Mutating a minibinder against a DUF222 domain-containing protein

How does a small protein grip a helical surface where leucines and alanines sit among arginines and glutamines? Nonpolar patches offer shape to pack against, while polar groups give up water when covered. That is the problem posed by this site on a DUF222 domain-containing protein from Propionibacteriales. All structures and binding effects here are computed, not measured, and may be mistaken.

The target sequence, possibly a single domain: MLGRVEFTEAELTIALTAAGKATLAAQSREIRKGRVDVEDSWRALGGYGRYQLLHRLGDQLLPVLASLPDVDRVHGERPSYSAAQVRAAVAEHAEDAGGRLRRQALVLARTALVQTALSALPPWHDPAQQAPGQEPGDDIPDPR

The starting binder, 63 residues long: SIEDMLKELYKDVKDLGPKERSKFRKKAEKIKKMIENGESEEIIQDLLDDLVFDLGIQFILNQ

Predicted structure:
């Protein structure tokens, strides 16, 4: 019963980008107060700065994402995990180095960033599902 | 205790740049003063939780 939700590279980029923007907001009162748009700060990093941030976050968060319990992908929905599930996955990858405060801080922050990353995923589109109007001879109907 | 956590904070911020160290030291001093002034435990705990979260973000960025 091996379970990993399979994420595409595009999905992982969207998810890590959201986590990256959350880290920018965490570092800046101006963003949290709404005085600076996080999108402007993200752009201001430059291409290399964005790459460096995404790489660092990927190193920390991708193993956690890979260890989450398997869930069925449902068309039109995002995968859903409880806070406890995410925290357990984060704790499984926690380092022993450093003191109690460092471990607590890392678990707390990684959990929040993984939750942010998961929340940013687009609703899944099942390629096997067809719009009702894709059958031969049909006009494209309105969605129900 | 909170004072024990603040002592750990001073050790753990050594891996951060000087700007970040100053920021976290100031936040720790504010919490310490609030405790000394007898301010609400709930407010102090919320600020401590925010401090720990922010510290975690900095540790992630410096790995």

The binder meets the site mainly through helix 3, with help from helix 1. Each design mutates the best design so far, initially this sequence, and is compared with it.

1. It would seem that K23S leaves predicted affinity lower. In binder helix 2, K23 only grazes target Q27, and serine makes no lasting contact. Binder M5 gains packing on target L101, but binder V52 and L55 lose theirs, and E8 loses its hydrogen bond to that residue's backbone. The cost may therefore be indirect.

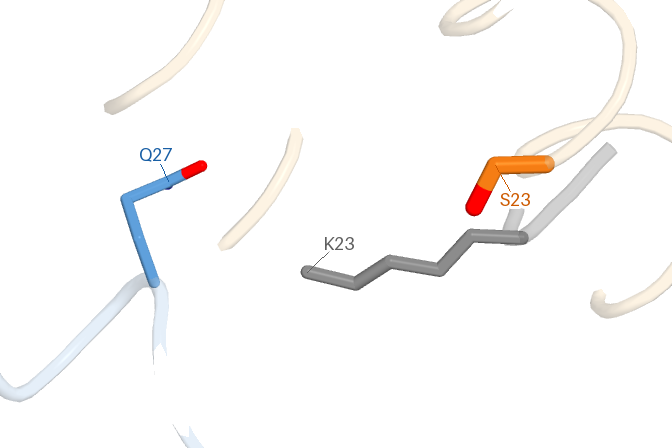
K23S near target Q27, with the old side chain gray, the new one orange and target residues blue. These views use one predicted model apiece and draw its polar contacts as dashes; only those that persist from model to model count as bonds in the text.

2. With G56Y, predicted binding worsens sharply, and no reliable bound structure emerges. The glycine in binder helix 3 lies against target A105, L106 and A109, hardly touching them. A tyrosine ring probably cannot fit there.

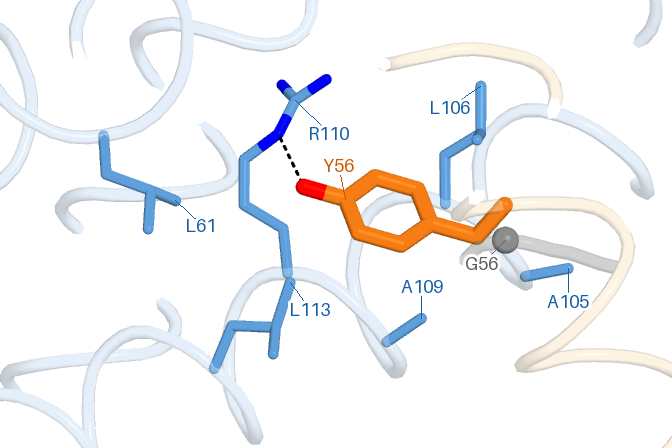
G56Y with target A105, L106, A109, R110 and L113.

3. For the V52L variant, predicted affinity stays about level. In helix 3, valine packs against target L101, A105 and L108, while leucine keeps L101 and A105. Binder F53 trades target L108 for A26, and binder M5 gains L101. Packing seems to be redistributed without net benefit.

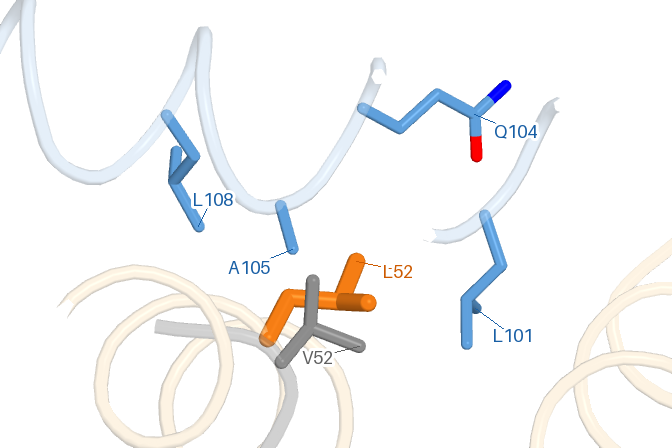
V52L with target L101, Q104, A105 and L108.

4. E8A/F59G/L61M appears to leave predicted affinity roughly where it was. Alanine gives up E8's hold on target L101, and glycine gives up F59's packing on target R102, A105 and L106. M61 keeps target T23 and exchanges Q27 for L53. Binder D12 now hydrogen-bonds to the target backbone at R100 and L101, which may offset the losses.

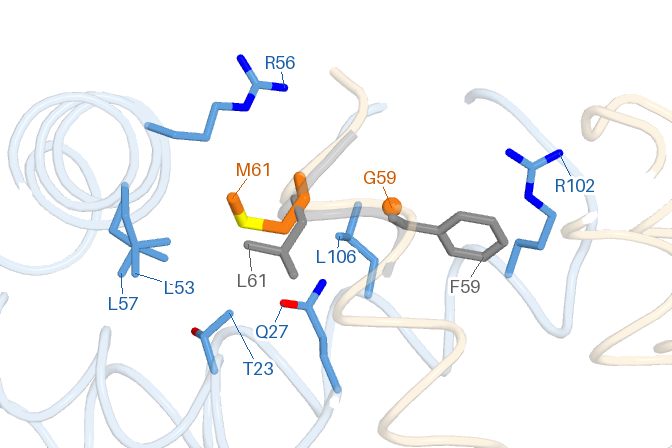
L61M and F59G with target T23, Q27, L53, R56, R102 and L106.

5. Under G56S/F59M/I60V, predicted binding worsens greatly, and the model cannot place the binder with confidence. Beforehand, F59 covers target R102, A105 and L106, and I60 covers target Q60, A109 and R110. Crowding at position 56 would fit the tyrosine result, but these helix 3 mutations cannot be judged separately.

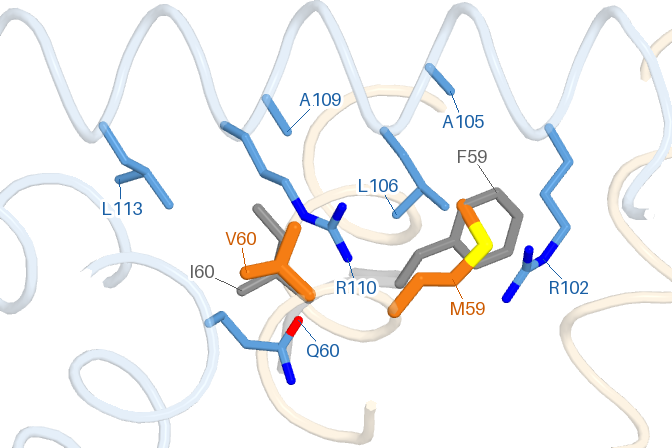
I60V and F59M with target Q60, R102, A105, L106, A109 and R110.

6. For the D54G variant, predicted affinity falls. Aspartate only brushes target A26, and glycine has no stable contact. Despite gains elsewhere, including a hydrogen bond from binder Q63 to target R110, binder V52 and L55 leave target L101 and E8 loses its hydrogen bond there. Glycine's flexibility may unsettle helix 3.

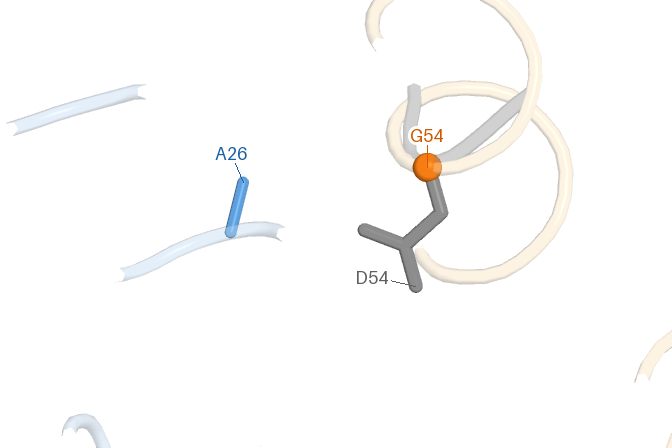
D54G near target A26.

7. It would seem that M5V lowers predicted affinity. In helix 1, methionine skims target L101 and Q104. Valine actually packs on L101, but binder E8 loses its hydrogen bond to that residue. A short, branched side chain may seat this helix less well.

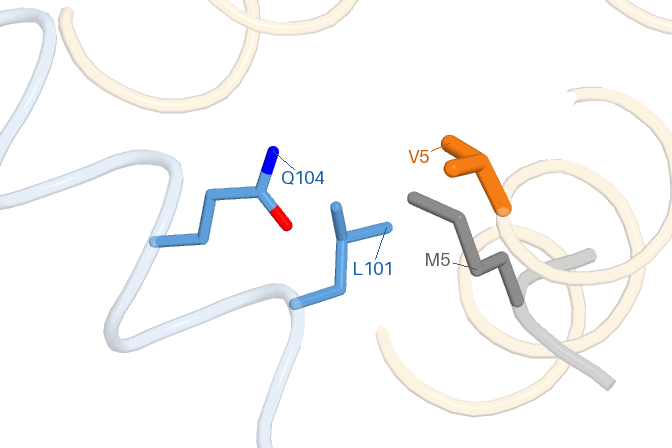
M5V with target L101 and Q104.

8. With F53Y, predicted binding holds about steady. Phenylalanine in helix 3 rests on target L108, A109 and A112, and tyrosine retains the alanines. The ring presumably does the work, with the hydroxyl adding no evident benefit.

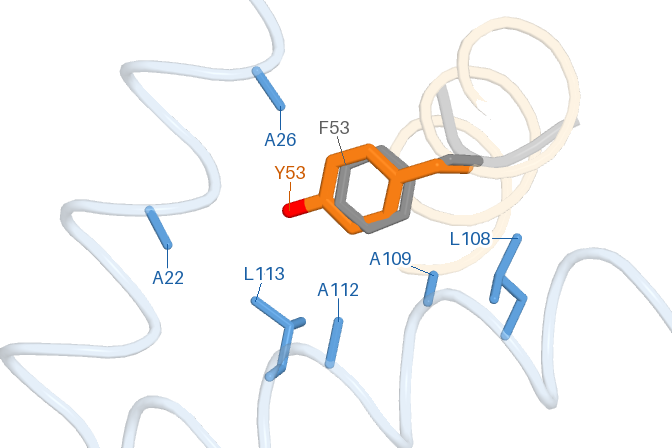
F53Y with target A22, A26, L108, A109, A112 and L113.

9. For the D49H variant, predicted affinity rises. Aspartate in helix 3 scarcely reaches target L108, whereas histidine packs against it. A largely neutral ring is plausibly a better neighbor for leucine than a carboxylate. Binder M5 also settles on target L101, and binder E8 adds a hydrogen bond to the backbone of target R100. This becomes the best design so far.

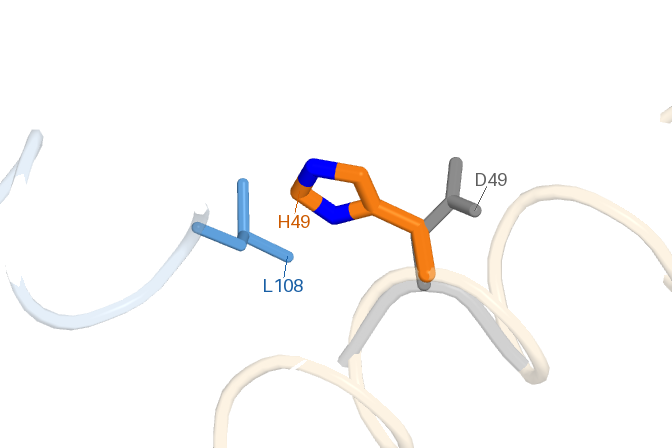
D49H with target L108.

10. L9A appears to leave predicted affinity lower. Alanine still contacts target L101, as leucine does, but binder M5 loses that packing and E8 loses its hydrogen bonds to target R100 and L101. Leucine's bulk may hold helix 1 in position for its neighbors.

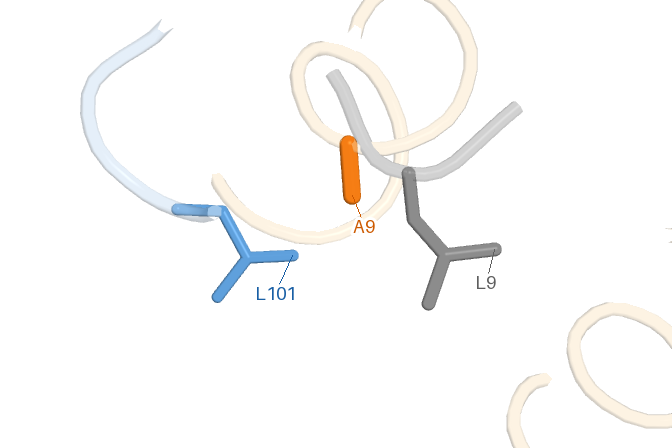
L9A with target L101.

11. With D12V/V52L/F59L, predicted binding improves. V12 in helix 1 packs on target R102, which aspartate only grazes. L52 adds target Q104 to valine's partners, while L59 keeps target R102 and L106 but releases A105. Binder L55 loses target L101. Nonpolar side chains may suit the hydrocarbon stem of R102, but no mutation can take the credit, and V52L alone made little difference earlier. All three join D49H in the best design so far.

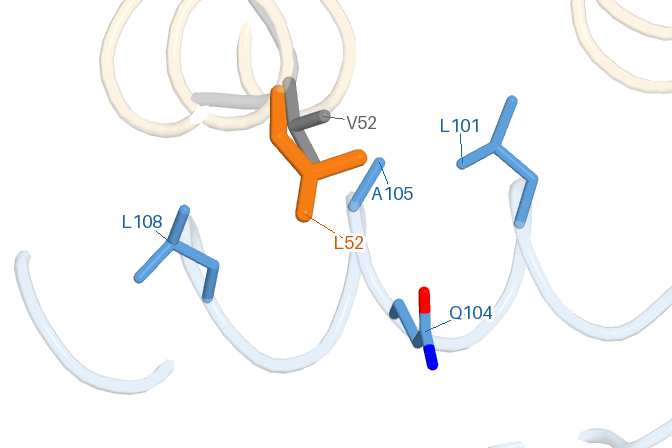
V52L with target L101, Q104, A105 and L108.

12. For the E8Q/L52Q/L59E variant, predicted affinity falls steeply. Q8 still packs on target L101 but lacks the hydrogen bond. Q52 hydrogen-bonds to target Q104 while losing L108, and E59 adds a salt bridge with target R102. These new polar bonds probably fail to repay the cost of stripping water from polar groups beside leucines, though the individual effects are unresolved.

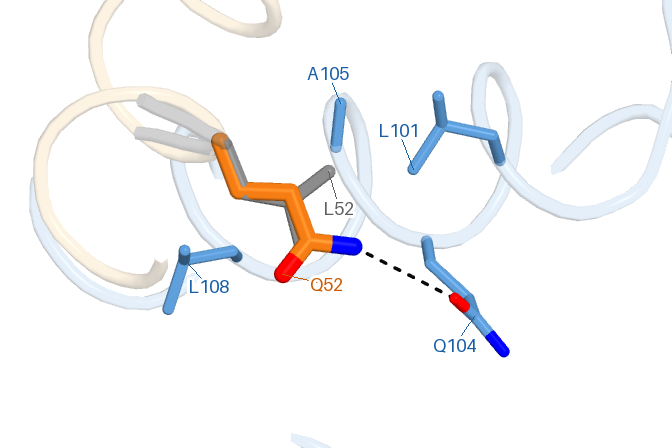
L52Q with target L101, Q104, A105 and L108.

13. It would seem that M5Y leaves predicted affinity about unchanged. Tyrosine packs on target L101 as methionine does, while binder E8 and L52 lose their hold on it and binder Q63 gains target Q60. The ring may compensate. Taken with M5V, this suggests that position 5 prefers a larger side chain.

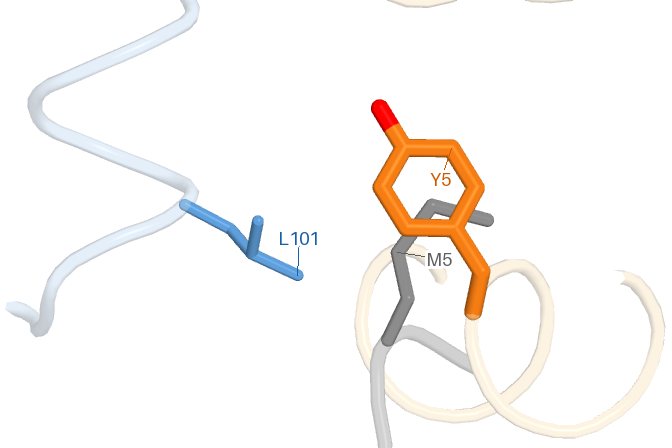
M5Y with target L101.

14. With L55N, predicted binding worsens markedly. Leucine in helix 3 packs on target A105, which asparagine hardly reaches. Binder M5 and L52 also come off target L101, and E8 loses its hydrogen bond there. A polar amide likely disrupts this nonpolar cluster.

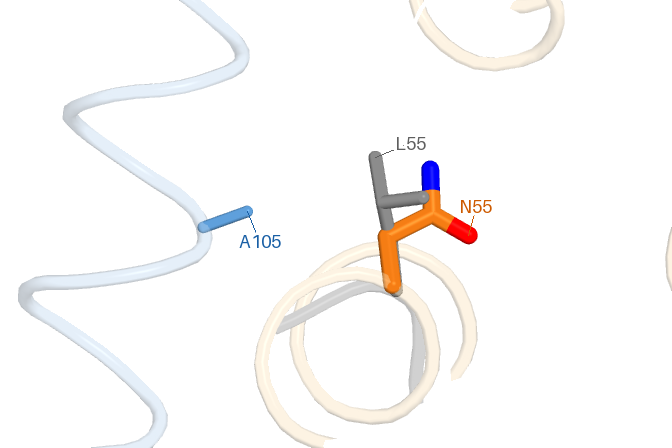
L55N with target A105.

15. For the G56A variant, predicted affinity drops sharply. The new methyl group packs on target A105, which glycine only skims. Binder L55, however, loses A105, L52 loses target L108, and I60 shifts from target A109 to L106. Even a methyl seems to wedge the helices apart, consistent with the earlier mutations here.

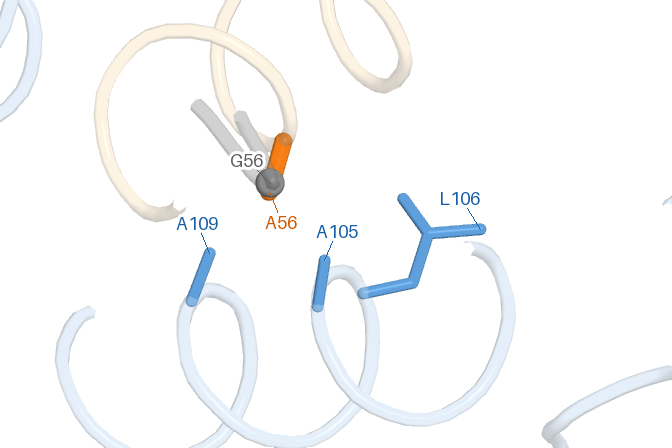
G56A with target A105, L106 and A109.

16. Q63P appears to leave predicted affinity much as it was. The binder's terminal glutamine lightly touches target R56, Q60, R102, L106 and R110, while proline packs on R56. This loop position probably contributes little either way.

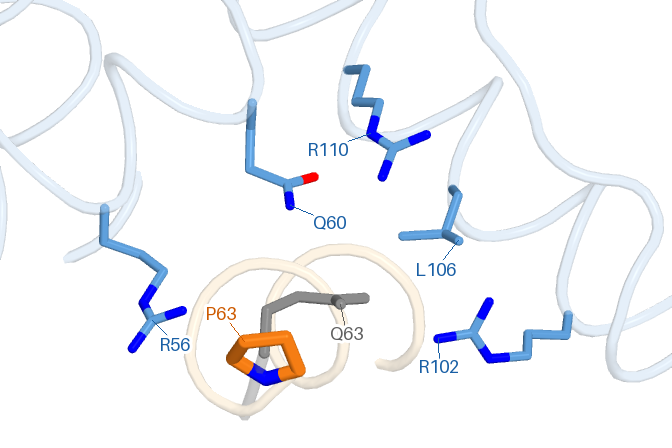
Q63P with target R56, Q60, R102, L106 and R110.

The best design overall is design 11, carrying D12V/D49H/V52L/F59L. It is predicted to bind far better than the start, with a confidently modelled interface.

Its sequence: SIEDMLKELYKVVKDLGPKERSKFRKKAEKIKKMIENGESEEIIQDLLHDLLFDLGIQLILNQ

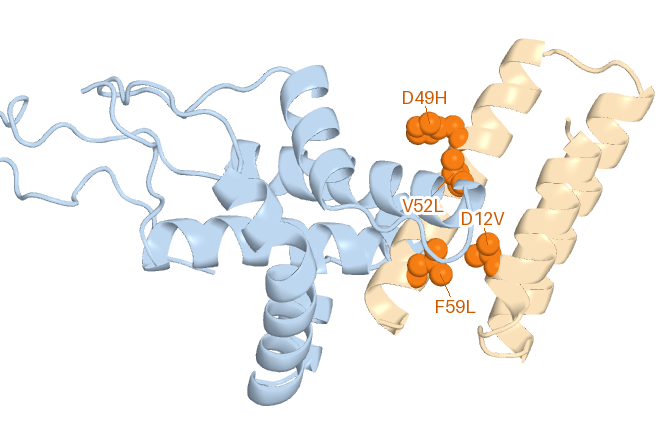
The final complex, with the target pale blue, the binder pale orange and side chains that differ from the start as orange spheres.

The predictions favor a close, mostly nonpolar fit along the target helix running from L101 to L113. Binder position 56 needs glycine, as every design replacing it fares much worse. Around it, the favored arrangement puts leucines at 52 and 55 over target A105, an aromatic ring at 53 on A109 and A112, and histidine at 49 against L108. Binder V12 and L59 cover target R102, while binder I57, I60 and L61 extend the interface toward target A26, R110 and T23, respectively.

In helix 1, the predictions favor sizable side chains at 5 and 9 against target L101. Binder E8 hydrogen-bonds to that residue's backbone, although some designs lose this bond without a net penalty. They disfavor asparagine at 55, the combined polar mutations at 8, 52 and 59, and trimming K23 to serine or D54 to glycine, even though those residues barely meet the target. A new contact or salt bridge is no guarantee of better predicted binding when the surrounding packing suffers.